# Designing a minibinder against the tail assembly chaperone gp38

A binder for the tail assembly chaperone gp38 of Enterobacterales faces a chemically mixed site. Nonpolar and aromatic side chains lie among charged ones, and much of the surface consists of loops and short strands whose backbone groups can form hydrogen bonds. The problem is to cover the nonpolar patches while giving the polar groups suitable partners.

Target sequence: MTTAYFCPSILSFIPVEWKSDGTYSEDTWPDDAVLATDEEVATYWKKTPPSRQMLGRVAGRPTWVDLPAPTYDEMVAAAERQRQVLIDKAMQSIGVIQLKLQAGRKLTPAETIKLNATLDYIDVVTATDTSIAPDINWPERPAV

Starting binder sequence: GPKFLPFRAVRDDDGKPAVKAERNGKPFTPDTSAKDFEEDFGVSFSDDDDDDEVEIDYDEEEGTLTLFIRGNSFTFLADNPYQTIKIPVR

The predicted pose of the binder on its target:
């Protein structure tokens, strides 16, 4: 009979053999892993979750739970990450222009238009209020 | 390498939903084979040879990615890269 530990902190089962066969050591084995019962193994391990559910926990034991909705704090954090991604991509798109300016080279008219449009976009993205997540209207990146 | 890989939802280079290791790694998508993924990272997600037990599904209506690793499922909000899930590996 194959058994496993259930680890509530990562919502997963770890095969019992992995504790002692060199896969994990005392330093890498999770502190909160508990041996699953035969009934828990038969119900949750190596089983596809029911529709619209996932493996979760109740009182440190495995159970099927409904898929989570994001909290407000998670939505704000995601918006803050999106803001930074948009800025980073915009900066990347003008990376060669930045090098030309640092080297003292002149920009072409097309490069000047692209630079100014990209900086205007970065200003708008930077100023975007993420506390109103998820109802945020991100500007479109410049076409140039 | 690490015995737990932190994964989170990302968008791949084509803008499609994917998961990847938090700091490094190729995005793992519904089209990526589990064998290629395990080879790229030098890790194993399963204690058997049944590679069809590692899948990613994208549920567009719910906006979720689910990584199935033989018996374990890990669900991500596809548009919320804040969410990080630790996956046990060999």
């Amino acid at each position: 009979m194959t058994t496993a530990y259930f680890c509530p902190s990562i919502l997963s089962f770890i095969p019992v053999e992995w504790k002692s066969d060199g896969t994990y050591s005392e330093d890498t084995w999770p502190d909160d892993a508990v041996l699953a019962t035969d009934e828990e193994v038969a119900t949750y391990w190596k089983k596809t979750p029911p529709s619209r559910q996932m493996l979760g926990r109740v009182a440190g034991r495995p159970t099927w739970v409904d898929l989570p909705a994001p909290t407000y704090d998670e939505m704000v954090a995601a918006a803050e990450r999106q803001r930074q991604v948009l800025i980073d991509k915009a900066m990347q798109s003008i990376g060669v222009i930045q090098l030309k300016l640092q080297a003292g080279r002149k920009l072409t008219p097309a490069e000047t238009i692209k630079l100014n449009a990209t900086l205007d976009y970065i200003d708008v993205v930077t100023a975007t209020d993420t506390s109103i997540a998820p109802d945020i209207n991100w500007p479109e990146r410049p076409a140039v | 390498g690490p015995k737990f890989l932190p994964f989170r939802a990302v968008r791949d280079d084509d803008g499609k939903p994917a998961v990847k290791a938090e700091r490094n790694g190729k995005p793992f998508t519904p089209d990526t084979s589990a064998k290629d993924f395990e080879e790229d990272f030098g890790v194993s997600f399963s204690d058997d040879d049944d590679d069809d037990e590692v899948e990613i599904d994208y549920d567009e209506e719910e906006g979720t990615l689910t990584l199935f690793i033989r018996g374990n499922s890990f669900t991500f909000l596809a548009d919320n890269p804040y969410q990080t899930i630790k996956i046990p590996v060999r």

All structures and binding outcomes here are computer predictions, not measurements. At the start, binder K3 and F4 lie against the target surface around Y24, binder P88 rests on target I10, S12 and I14, and binder R90 and E62 form salt bridges with target D21 and R52, respectively. Each candidate carries substitutions in the running best, initially the starting binder, and is compared with it.

1. D47E+S73M+R90L has a strongly negative predicted effect and yields no reliable pose. Binder R90 lay against target W18 and T23 while pairing with D21, a salt bridge that leucine cannot make. D47E keeps a negative charge that sat near target E17, and S73M enlarges a strand residue with no stable contact. Any of the three could be responsible.

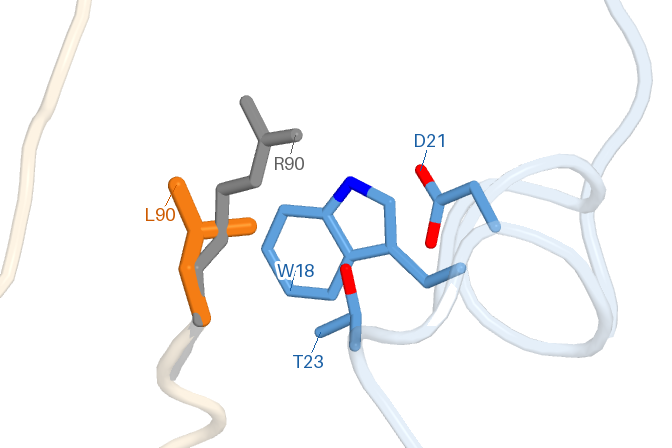
R90L overlaid on the earlier pose near target W18, D21 and T23, with the old side chain gray, the new one orange and target residues blue. In every panel, a dashed line is a polar contact in that particular model; the text follows the consensus of the predictions, so the two can differ.

2. For G71Q, the predicted effect is negative. The binder's loop glycine only grazed target K46, yet with glutamine the model cannot place the binder with confidence. The loop may need glycine's small size or its unusual backbone freedom.

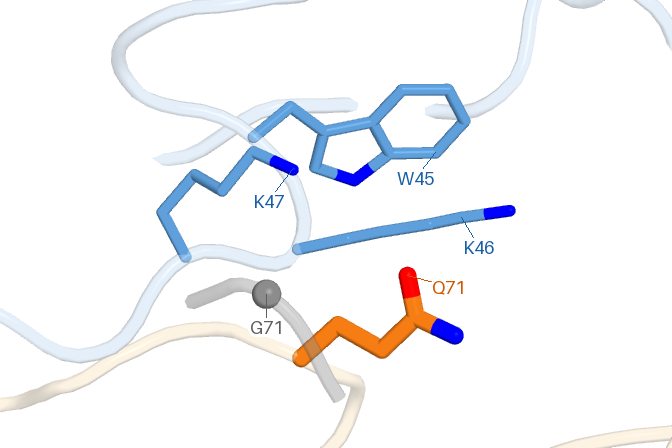
G71Q overlaid on the earlier pose near target W45, K46 and K47.

3. N72S also gives a negative predicted effect, with no dependable pose. Binder N72, in the strand following G71, made only marginal contact with target W45. That contact hardly explains the result, although serine lacks the reach and hydrogen-bonding range of the amide.

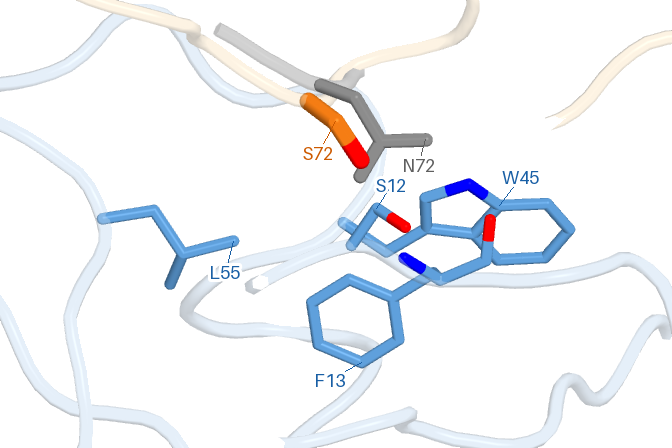
N72S overlaid on the earlier pose near target S12, F13, W45 and L55.

4. T75Q has a positive predicted effect and becomes the running best. Threonine in this binder strand only brushed target M54, whereas glutamine lies against target P49 and hydrogen-bonds to the backbone of P50 and Q53. The longer, neutral side chain probably helps by reaching across to this surface. Binder F68 also gains contact with target T48, while binder F4 loses its packing on target I14, Y24 and P30.

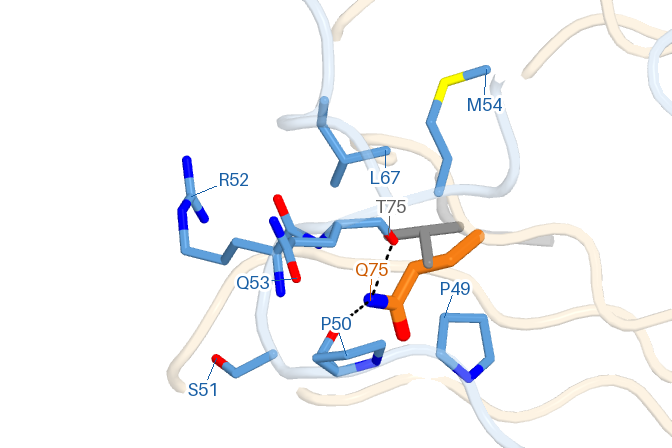
T75Q beside target P49 through M54, and L67.

5. With D14A, the predicted effect is negative. The binder's loop aspartate was just within reach of target K89, and alanine has no lasting contact. Binder F4 regains target Y24 and P30, so the contacts explain little, though a weak attraction to the lysine may have been lost.

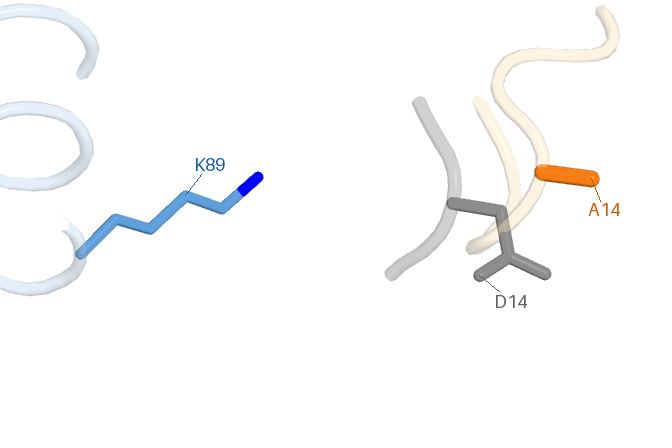
D14A near target K89.

6. Y82E is predicted to be about neutral and is not kept. The binder's loop tyrosine touched target E74 and hydrogen-bonded to R81, while glutamate retains only the E74 contact. Binder G71 and N72 also lose hydrogen bonds to the backbone of target K46 and F13, respectively. The ring at position 82 appears dispensable.

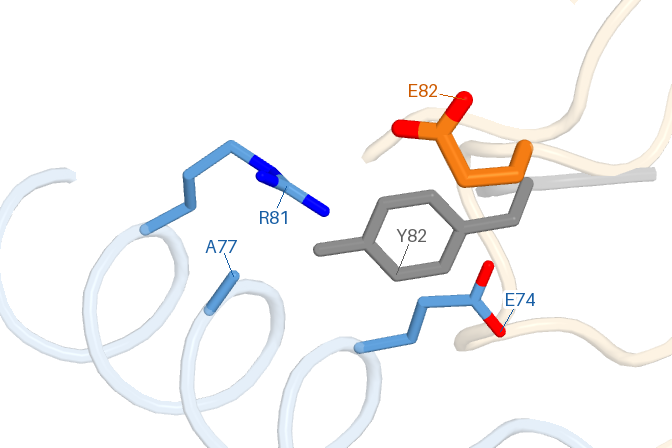
Y82E beside target E74, A77 and R81.

7. The predicted effect of F68H+G71Y+S73Y is strongly negative, and no credible pose remains. Binder F68 rested on target T48, G71 bonded backbone to backbone with target K46, and S73 touched target P49 while bonding to the backbone of K47. Tyrosines may crowd this close approach, but the more polar ring at 68 could also contribute.

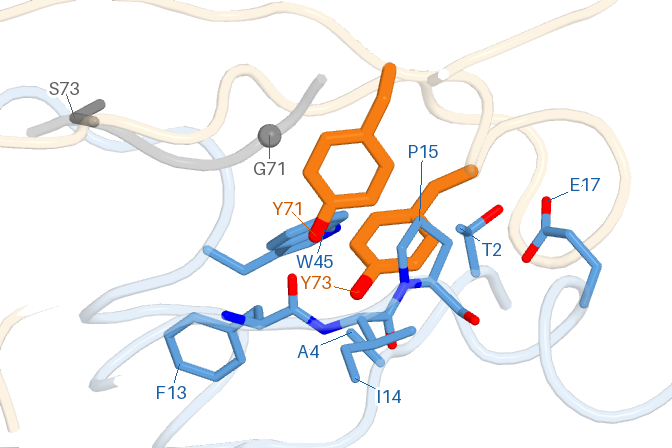
S73Y and G71Y overlaid on the earlier pose near target F13, I14, P15, E17 and W45.

8. F4L+Y82K+V89A produces a negative predicted effect. Leucine preserves the packing of binder position 4 on target I10, but neither K82 nor A89 holds a contact, and binder K3 loses its hold on target T23 and T28. Lysine near target R81 may be electrostatically unfavorable, although its contribution is not isolated.

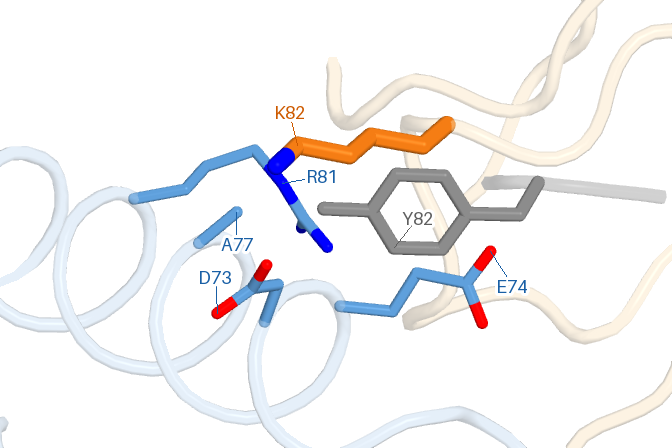
Y82K near target D73, E74, A77 and R81.

9. For F45H+Q83V+K86E, the predicted effect is strongly negative. Binder K86 touched target I10 and used its backbone to bond with S12; glutamate does neither. Histidine loses a faint contact with target W18, while valine keeps target P68 and adds P70. The pose shifts and binder K3 loses its bonds to target T23 and Y24, so the added nonpolar contact evidently does not compensate.

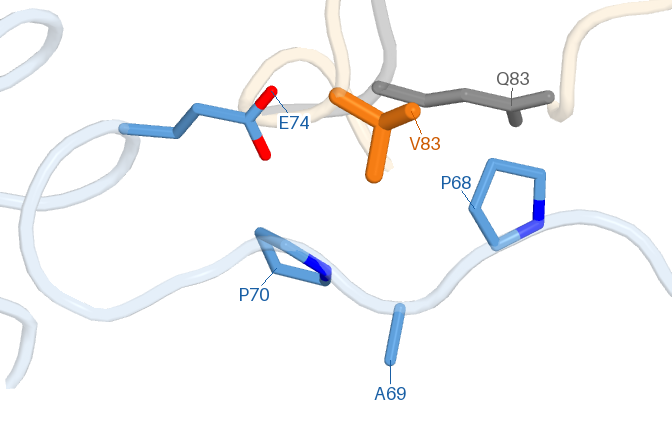
Q83V near target P68, A69, P70 and E74, with the old binder overlaid on the new pose.

10. G71F+N72P+Q75D is strongly negative in predicted effect, leaving no trustworthy pose. Besides replacing the glycine, it removes the binder N72 amide that lay against target S12 and F13, and proline may distort the strand. Aspartate at 75 is shorter than glutamine and cannot donate hydrogen bonds to target backbone carbonyls. All three are plausible causes.

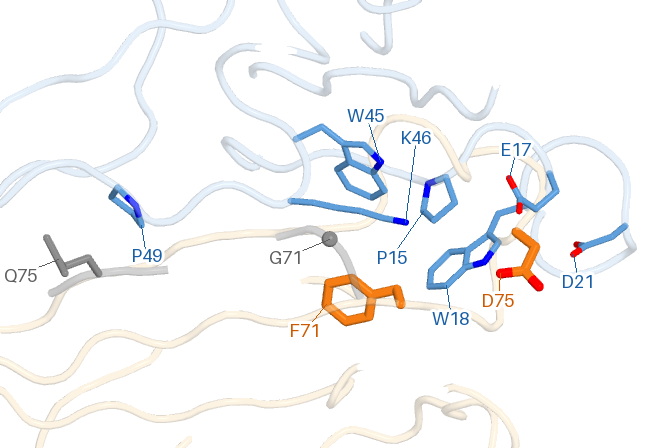
Q75D and G71F overlaid on the earlier pose near target P15, W18, W45, K46 and P49.

11. K16Q+R70Y+Y82D has a positive predicted effect, and all three substitutions enter the running best. Binder R70 lay against target P15 and W18; tyrosine keeps W18, a plausible partner for an aromatic ring. Position 16 makes no stable contact before or after, and D82 gives up the contacts with target E74 and R81. In the shifted pose, binder F4 recovers target Y24 and P30, and binder D51 meets target K46. Binder Q75 loses its bonds to target P50 and Q53, suggesting that these are not essential. No single substitution can be credited.

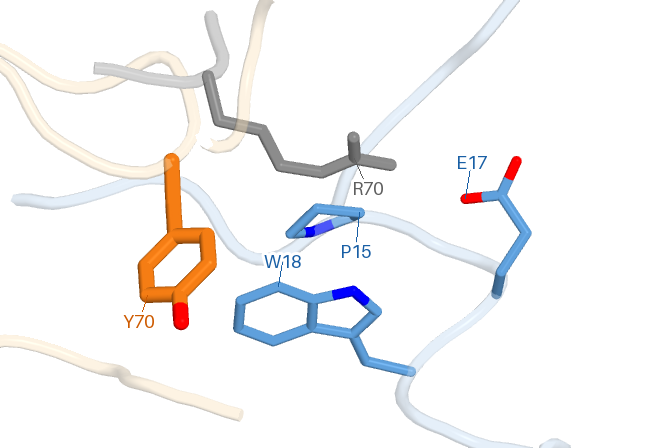
R70Y beside target P15, E17 and W18.

12. With R11Y+F74Y+D79Y, the predicted effect is positive, giving a new running best. Binder R11 had no stable contact, whereas Y11 lies against target R81, offering a ring to its positive charge. Binder position 74 trades simple packing on target S12 for a hydrogen bond, which the added hydroxyl could supply. Y79 gives up a salt bridge with target R81 and packing on A78, and only skims the surface. The gain belongs to the combination.

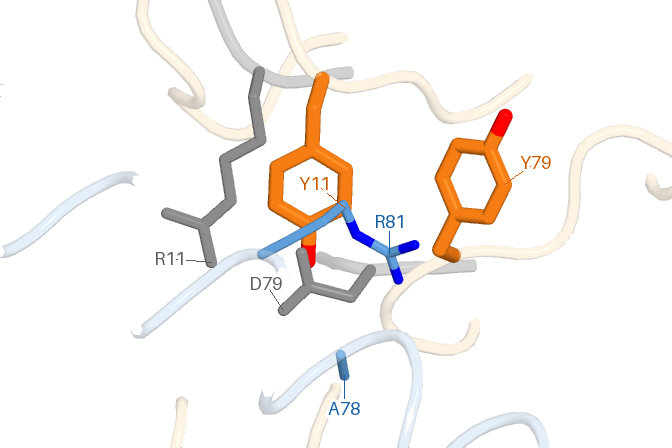
D79Y and R11Y near target A78 and R81.

13. F4L+E60T+R90L gives a strongly negative predicted effect and no reliable pose. Binder E60 had no stable contact, but F4 covered target I10, Y24 and P30, and R90 paired with target D21. The smaller side chain at 4 and the lost charge at 90 are the likelier causes. Both substitutions have appeared in other unfavorable combinations, but neither alone.

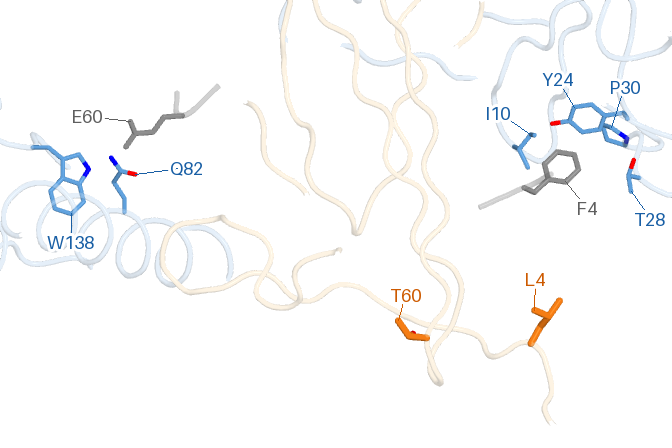
F4L and E60T overlaid on the earlier pose near target I10, Y24, T28, P30, Q82 and W138.

14. F28V leaves predicted binding essentially unchanged and is not adopted. Neither side chain in this binder loop makes lasting contact with the target, which probably explains the tolerance.

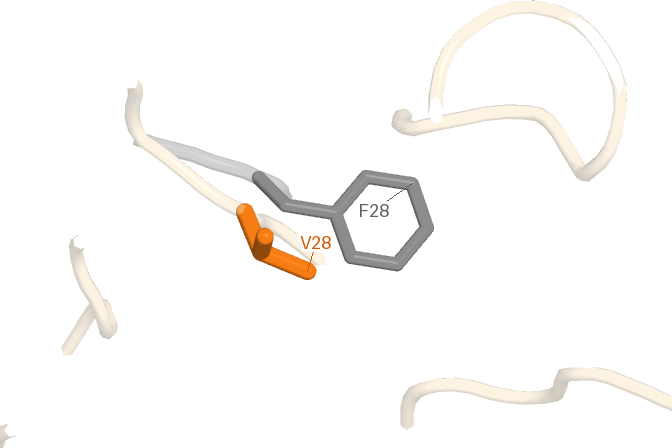
F28V, with the old binder overlaid on the new pose and no target residue close enough to draw.

15. The predicted effect of Q16Y+E62Q+G71Q is strongly negative. Binder Y16 just reaches target K89, and Q62 stays against target R52 but loses the hydrogen bond to its backbone. Binder Q71 contacts target P15, W45 and K46, yet the glycine's backbone-to-backbone bond with K46 disappears, as does the bond from binder Y70 to target W45. Since G71Q is unfavorable alone, it probably contributes here.

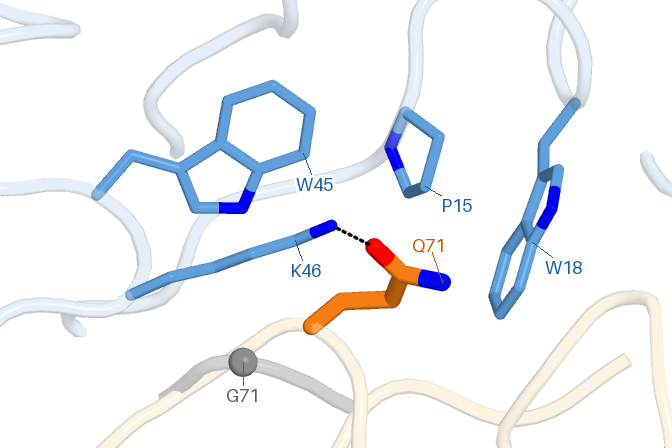
G71Q beside target P15, W18, W45 and K46.

16. For D51Q+E62W+G71Y, the predicted effect is strongly negative. Neutralizing binder D51 removes its salt bridge with target K46, and W62 touches target R52 and A69 without the former hydrogen bond. Binder Y71 spreads over target P15, W18, W45 and K46, but the backbone bonds made by G71 and Y70 are lost again. Broader packing does not appear to replace these polar interactions.

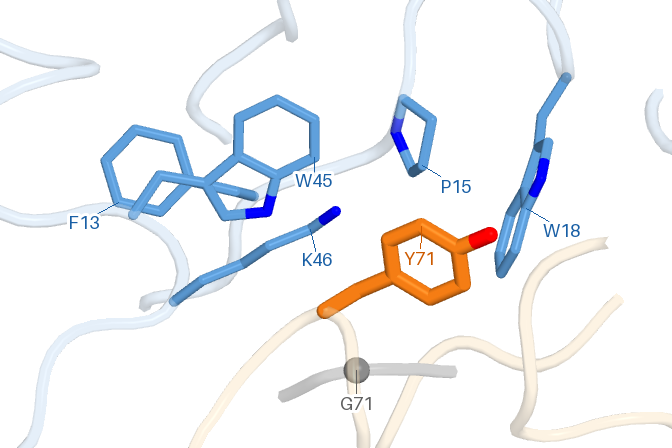
G71Y beside target F13, P15, W18, W45 and K46.

17. E62K+G71E+N72Q likewise has a strongly negative predicted effect. Binder K62 leaves target R52 for L67, consistent with repulsion between positive charges. Binder E71 only grazes target K46 and K47 despite their opposite charge, and Q72 bonds to the backbone of target K46 instead of F13. Binder Y70 loses target W18 and W45, suggesting disruption of the whole loop.

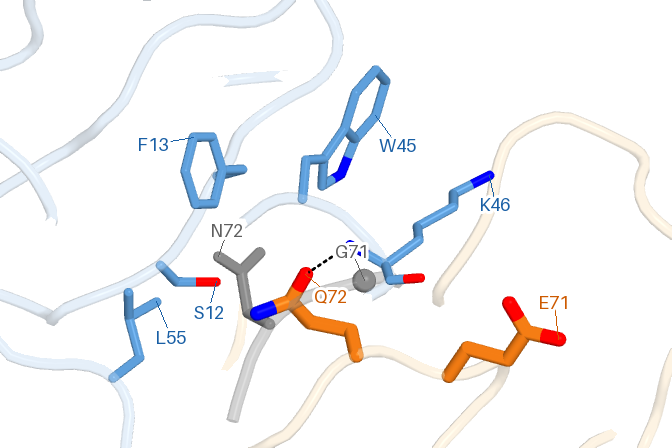
N72Q and G71E near target S12, F13, W45, K46 and L55, with the old binder overlaid on the new pose.

18. With K3A+D51N+Y74K, the predicted effect is strongly negative. Alanine loses the contacts of binder K3 with target T23, Y24 and T28, and asparagine loses the salt bridge to target K46. The pose shifts, with binder K74 leaving target S12 for W18, T23 and a salt bridge with D21. Binder P88 and V89 lose contacts too, so the new ion pair comes with wider losses.

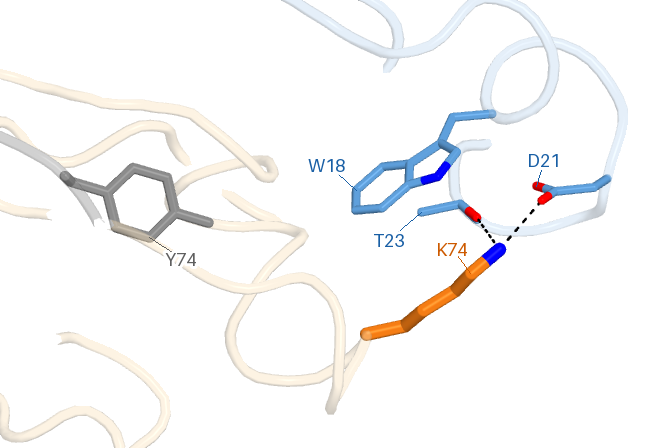
Y74K near target W18, D21 and T23, with the old binder overlaid on the new pose.

19. F4V+E62D+Y74W has a strongly negative predicted effect. Valine loses the packing of binder F4 on target I10, Y24 and P30, and neighboring K3 loses its bonds to target T23 and Y24. Binder W74 only brushes target L11 and S12, without the hydrogen bond. Binder D62 keeps target R52 and adds a bond to S51, making the other two substitutions likelier causes.

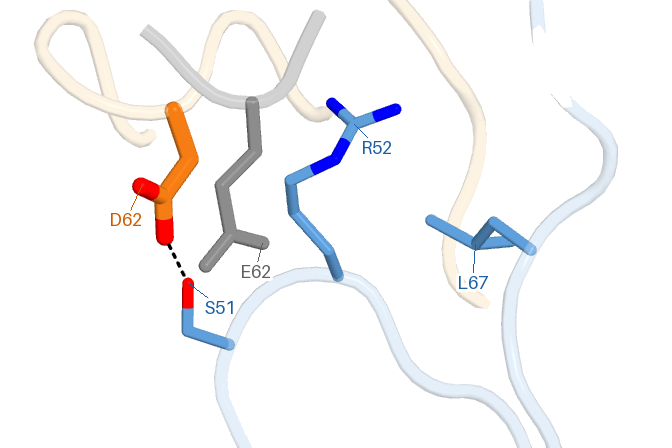
E62D beside target S51, R52 and L67.

The best design overall is candidate 12, which carries R11Y+K16Q+R70Y+F74Y+T75Q+D79Y+Y82D. Its predicted effect relative to the start is strongly positive, and its interface is modelled with confidence.

Final binder sequence: GPKFLPFRAVYDDDGQPAVKAERNGKPFTPDTSAKDFEEDFGVSFSDDDDDDEVEIDYDEEEGTLTLFIYGNSYQFLAYNPDQTIKIPVR

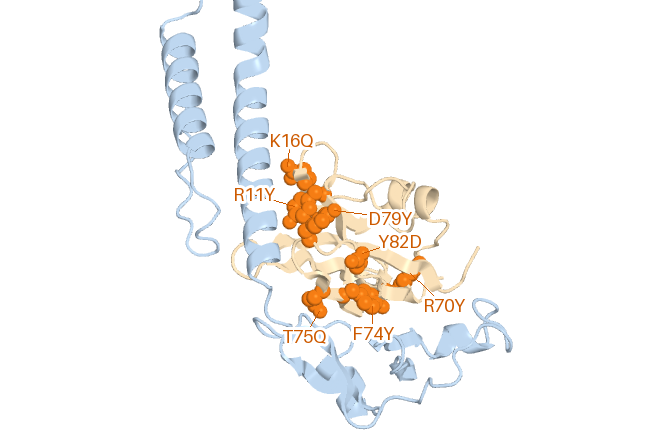
The final complex, with the target pale blue, the binder pale orange and side chains that differ from the start as orange spheres.

The predictions favor a close fit along binder positions 70 to 75. Y70 supplies a ring against target W18, G71 pairs with the backbone of target K46, and N72 bonds to that of target F13. A small S73 sits against target P49, Y74 hydrogen-bonds to target S12, and the long, neutral Q75 reaches target M54 and L67. Single substitutions support glycine at 71, asparagine at 72 and glutamine at 75, as well as aspartate at the peripheral position 14. The other preferences rest on combinations and modelled contacts.

Around this core, the predictions favor a long lysine at binder position 3 and an aromatic ring at 4 for the target's Y24 patch, proline at 88 over target I10, S12 and I14, and tyrosine at 11 against target R81. They also favor acidic binder residues at 51 and 62, facing target K46 and R52, and arginine at 90, facing target D21. They argue against adding a side chain at 71, shrinking positions 3 and 4, or giving up complementary charges for extra packing.